A minibinder against an EndoU domain-containing protein from Moraxella bovoculi

The surface that the binder covers combines a largely hydrophobic helix face, a neighbouring stretch of beta strand and an aromatic loop near the N-terminus, with charged residues at the margins. The binder is 83 residues long, built from three helices and two strands. Every structure and outcome described here is a computed prediction, and none comes from an assay.

Target sequence: MSSHIFYLFPEDWSDEKIINATIQVGNTRSIATRPRDNATLHQFQIDGINIEVIKIGDNVTSSYPCGNNCTSLEDFIK

Starting binder: QPFFIVRFDEDVSLEEFIEKFDKWVEEVLKNGRPSAPIIQFVRISEEEARERIKIVMDYIEKKYKDELVREALRDAFSFYLNQ

At the start, the binder's F3, I5 and I38 lay against the target helix that carries I18, I19, T22 and I23. The binder's second helix and Y80 gathered around target F6, while its third helix offered acidic side chains to target R34 and R36. In each round a script mutated the reference, meaning the best binder so far, which initially was the starting design.

With R70->V, the first mutation, the binder's predicted hold on the target was about the same. Neither arginine nor valine made a steady contact from this third-helix position, and contacts elsewhere were both gained and lost. The reference stayed as it was.

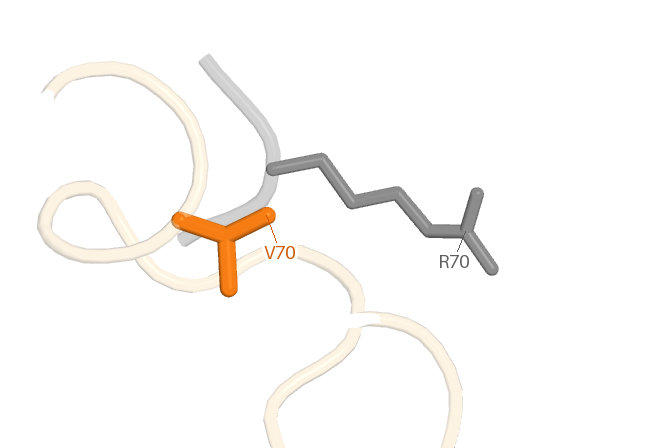
R70->V, with no target residue near enough to draw; in these close-ups the old side chain is gray, the new one orange and target residues blue. Dashes in these pictures mark polar contacts in a single prediction; only those that persist from model to model count as bonds in the text.

For this binder, P37->L, R43->E and R50->K together helped predicted binding. In the second strand, P37 had only grazed target T61, whereas L37 made a backbone-to-backbone hydrogen bond with it. Leucine has the backbone NH that proline lacks, which plausibly allowed the pairing. The other changes looked less favorable: E43 put a like charge near target E11, and K50 did not keep the arginine's packing on target F6. No mutation could be credited alone, and all three entered the reference.

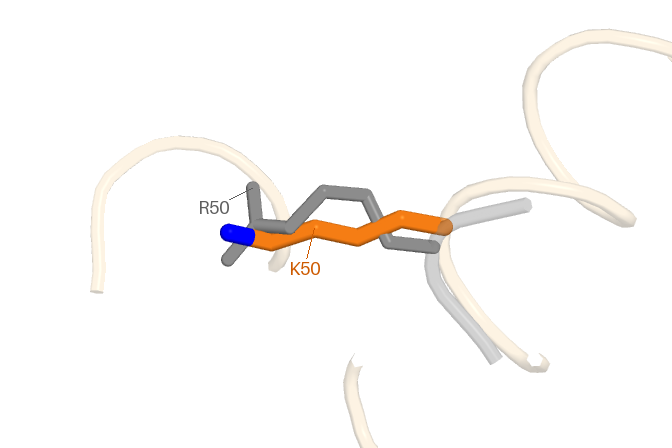
R50->K, with the old binder laid onto the new pose and no target residue near enough to draw.

Next came R7->F with L37->I, which hurt predicted binding. The variant could not be placed confidently, leaving only the old contacts to reason from. R7, in the first strand, had formed a salt bridge with target D15, which phenylalanine cannot do, and isoleucine brought a beta branch to the position paired with target T61. Either could have mattered, and neither was kept.

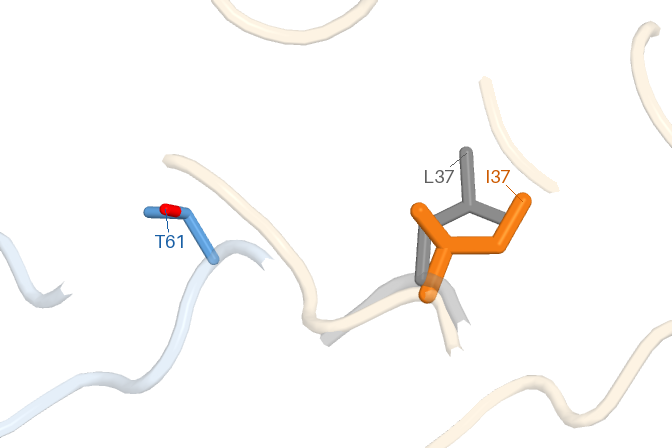
L37->I beside target T61.

The Q1->W, E43->N form of the binder was predicted to grip less tightly, and it was discarded. Its pose was uncertain. Q1 had packed on target N59 and V60 and hydrogen-bonded to the V60 backbone. Removing the like charge near target E11 should have been harmless, so I suspect the bulky tryptophan, although the pair was never separated.

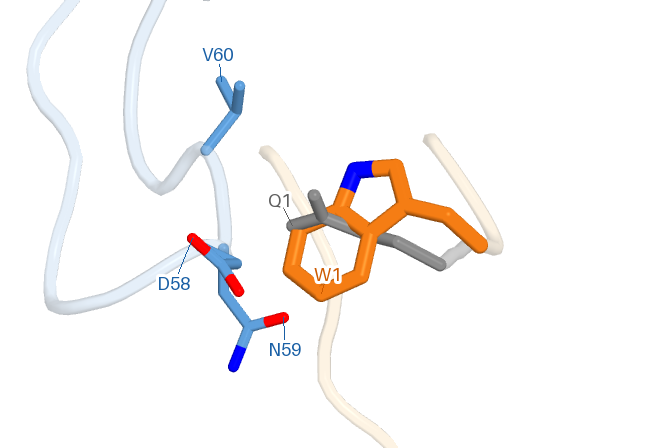
Q1->W with target D58, N59 and V60.

With F3->Y, S35->K and Y80->R, the modelled hold loosened sharply, and no reliable pose emerged. F3 had rested on target I19, I23 and V60, Y80 had lain against target F6 and Y64, and S35 had brushed target V60 and T61. Adding a hydroxyl and a charge at two hydrophobic contacts was probably costly, but the blame could not be apportioned. The reference stood.

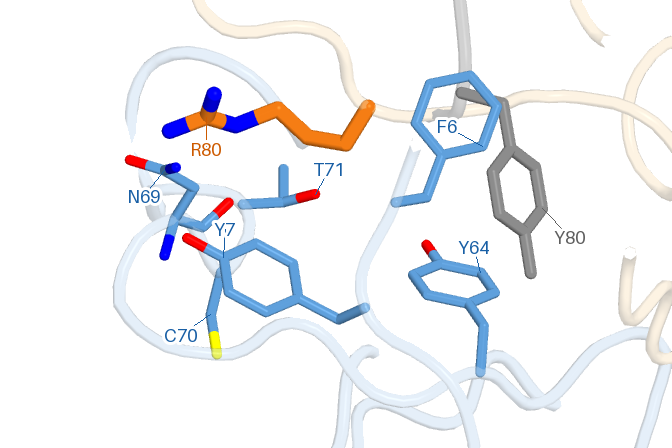
Y80->R, with the variant laid onto the earlier pose, and target F6, Y7, Y64, N69, C70 and T71.

On its own, L37->M hindered predicted binding and was dropped. The model gave no dependable pose. Methionine can make the same backbone bond to target T61 as leucine, as could the earlier isoleucine, so a free NH was evidently not enough. Side-chain shape may matter here in a way the contacts did not reveal.

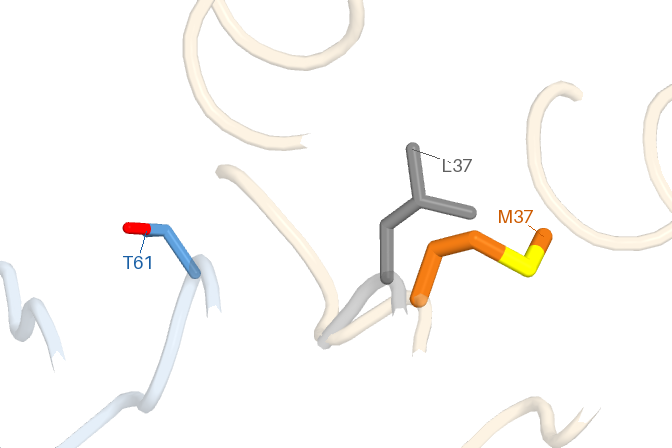
L37->M beside target T61.

Then there was F3->I, which hurt predicted binding and left the binder's placement in doubt. Isoleucine is hydrophobic but smaller and branched, and it probably could not span target I19, I23 and V60 as the flat ring had. F3 was retained.

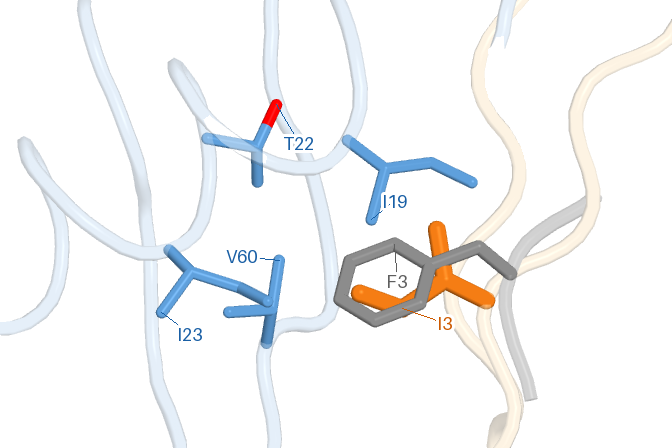
F3->I with target I19, T22, I23 and V60.

The R33->K, Q40->K form was predicted to grip more tightly and became the reference. In the second strand, Q40 had packed on target F9 and hydrogen-bonded to its backbone. K40 instead formed a salt bridge with target D15 and packed on target I18, while the binder's I5 lost its own contact with I18. Lysine suits such a spot, with a greasy stem for the isoleucine and a charged tip for the aspartate. K33 gained only a glancing touch on target N59, so K40 seemed the likelier contributor, though it was not tested alone.

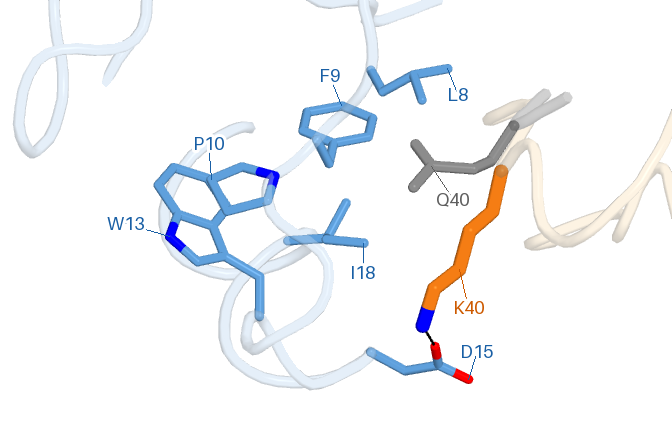
Q40->K with target L8, F9, P10, W13, D15 and I18.

With A36->L and I38->L, the computed hold became far looser, and the binder found no convincing pose. Both positions lie in the second strand, where A36 had sat against target V60 and I38 had nestled among target F9, I18, T22 and S63. Enlarging one side chain and reshaping the other may have spoiled a close fit. Both were rejected.

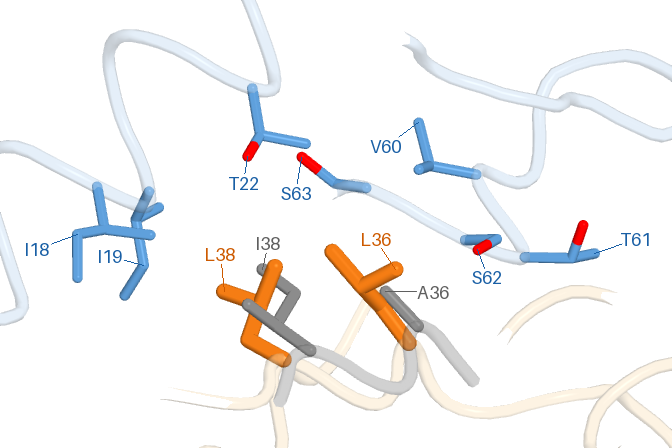
I38->L and A36->L with target I18, I19, T22, V60, T61, S62 and S63.

For this binder, F3->V hindered predicted binding severely and was not kept. Again there was no trustworthy pose. The ring had covered target I19, T22, I23 and V60, and valine fared worse than isoleucine had, consistent with a patch that needs a broad nonpolar side chain.

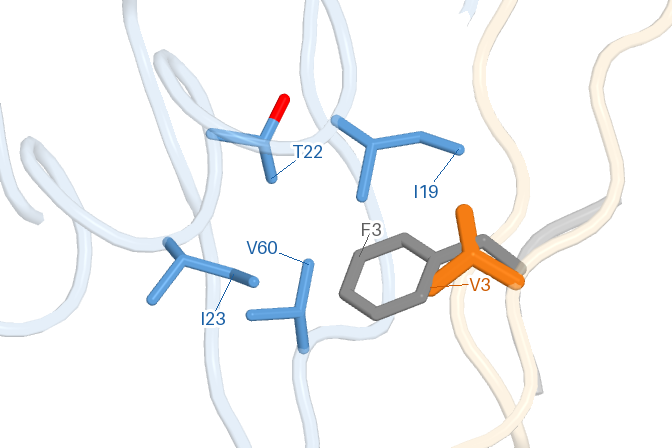
F3->V with target I19, T22, I23 and V60.

The next mutation, S35->A, helped predicted binding and was carried forward. Serine and alanine both merely skimmed target V60 and T61 from the loop before the second strand, so the contacts did not explain the gain.

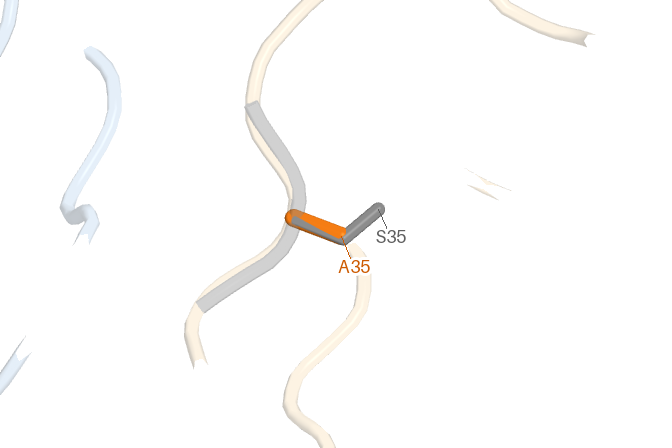
S35->A, with no target residue near enough to draw.

The I39->L form gripped more tightly in the prediction and became the reference. This second-strand residue made only a marginal contact with target F9 before and after. Any benefit may have come through the binder's own packing.

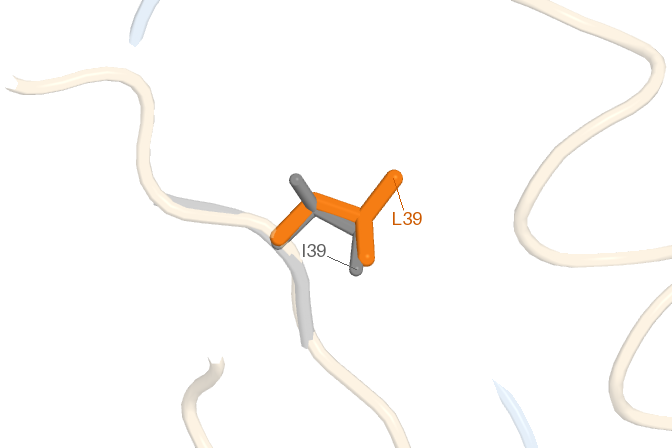
I39->L, with no target residue near enough to draw.

With I5->V and E71->N, the predicted hold was essentially unchanged, and the reference stayed. Valine kept the first-strand contacts with target D15 and I19. E71 had formed salt bridges with target R34 and R36 but also sat near target D37, whereas N71 hardly reached R36. The lost attraction and the relieved repulsion may have roughly cancelled.

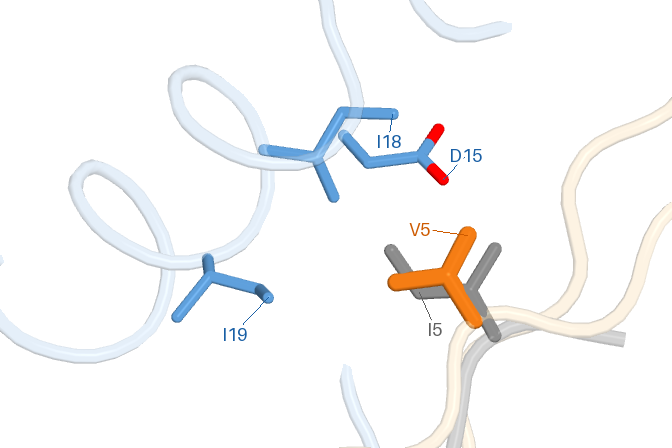
I5->V with target D15, I18 and I19.

For this binder, F79->P helped predicted binding and was adopted. Near the end of the third helix, F79 had packed on target Y7, Y64, C66 and N69. Proline kept only Y64, and the binder's Y80 lost its contact with that tyrosine. Proline may have reshaped the helix end favorably, but the reduced contact did not itself account for the improvement.

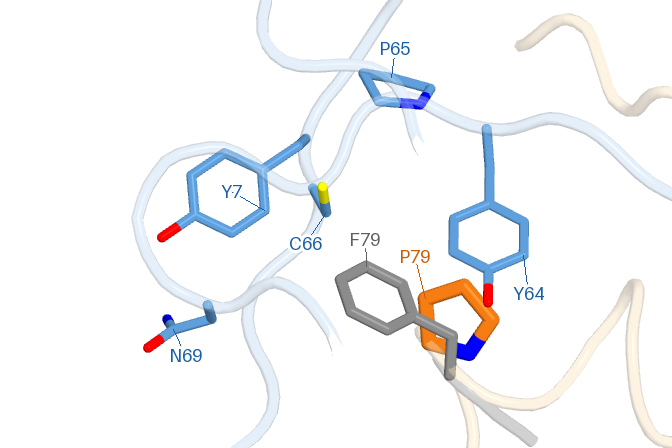
F79->P with target Y7, Y64, P65, C66 and N69.

The following round combined Q1->S, F41->Y and D75->N, which hurt predicted binding badly and gave no credible pose. Serine shortened the side chain that had reached target N59 and V60, and tyrosine added a hydroxyl to the ring packed on target F6 and L8. Asparagine removed the charge of D75, which had paired with target R34 while resting on target I54. Any of these could have been responsible, and none was kept.

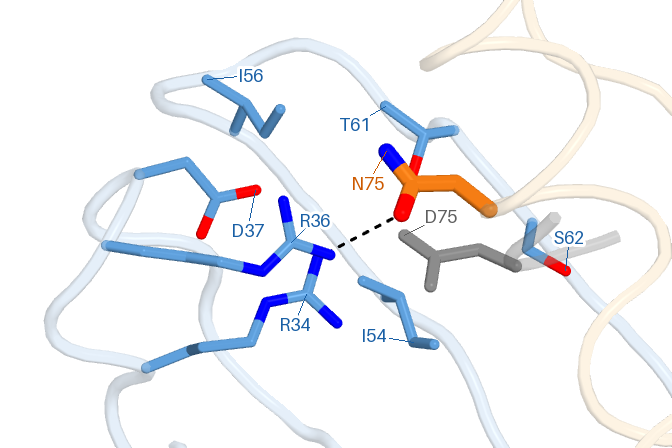
D75->N with target R34, R36, D37, I54, I56, T61 and S62.

The K23->E, D66->N, E71->N form was predicted to grip about as tightly, so the reference held. Binder positions 23, in the first helix, and 66, in a loop, had no steady target contact in either form. N71 again gave up both the salt bridge to target R36 and the proximity to target D37, supporting the idea that E71 added little overall.

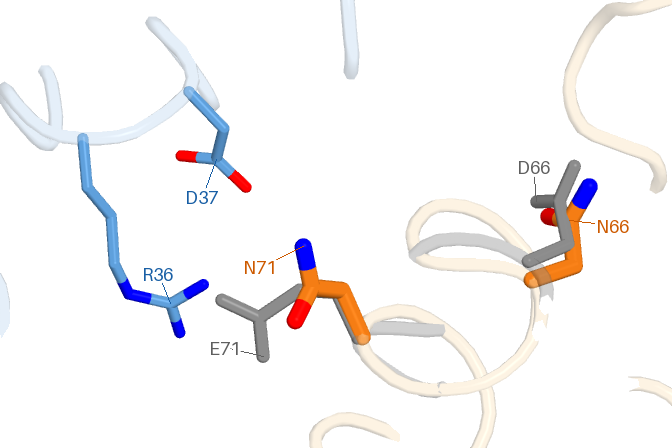
E71->N and D66->N with target R36 and D37.

With F41->L, the predicted hold loosened, and the mutation was set aside. Leucine still packed on target F6 and L8 from the second strand, so the partners were the same. Presumably the larger aromatic ring covered them better.

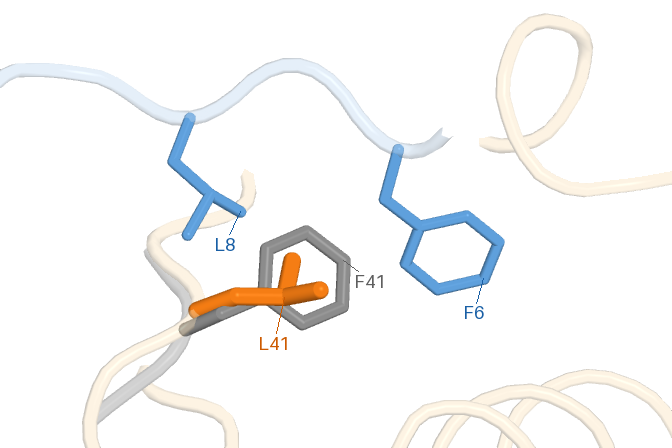
F41->L with target F6 and L8.

The best design overall was the reference established by F79->P, which also carried R33->K, S35->A, P37->L, I39->L, Q40->K, R43->E and R50->K. It had a confidently modelled interface and was predicted to bind far better than the starting design.

Final binder: QPFFIVRFDEDVSLEEFIEKFDKWVEEVLKNGKPAALILKFVEISEEEAKERIKIVMDYIEKKYKDELVREALRDAFSPYLNQ

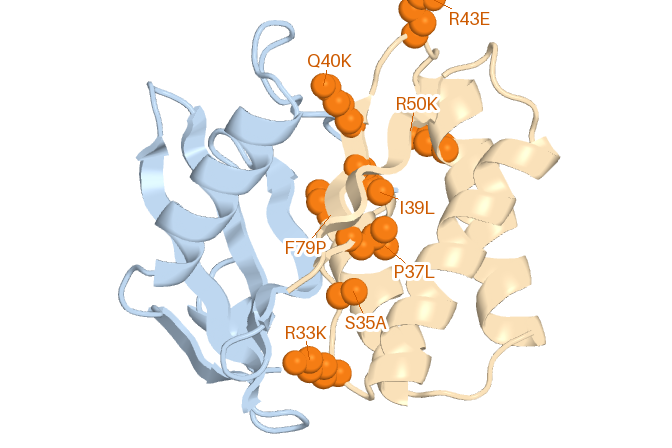
The final complex, with the target pale blue, the binder pale orange and side chains that differ from the start as orange spheres.

For this target, the predictions favor phenylalanine at binder position 3, over target I19, T22, I23 and V60, and at 41, against target F6 and L8. They favor a strand whose backbone pairs with target V60 and T61, with leucine at 37. The small A36 and branched I38 look worth preserving, though they were only changed together. Binder E46, A49, K50 and Y80 completed the packing around target F6 in the final model.

Among the charges, the favored arrangement has binder R7 and K40 meeting target D15, and D75 meeting target R34, although none was tested singly, while E71 appeared dispensable. Alanine at 35, leucine at 39 and proline at 79 were each preferred for reasons the contacts left unclear. The predictions argue against smaller aliphatic replacements for F3 or F41, against methionine at 37 and, more tentatively, against replacing Q1, crowding the paired strand or adding polar groups to the hydrophobic contacts.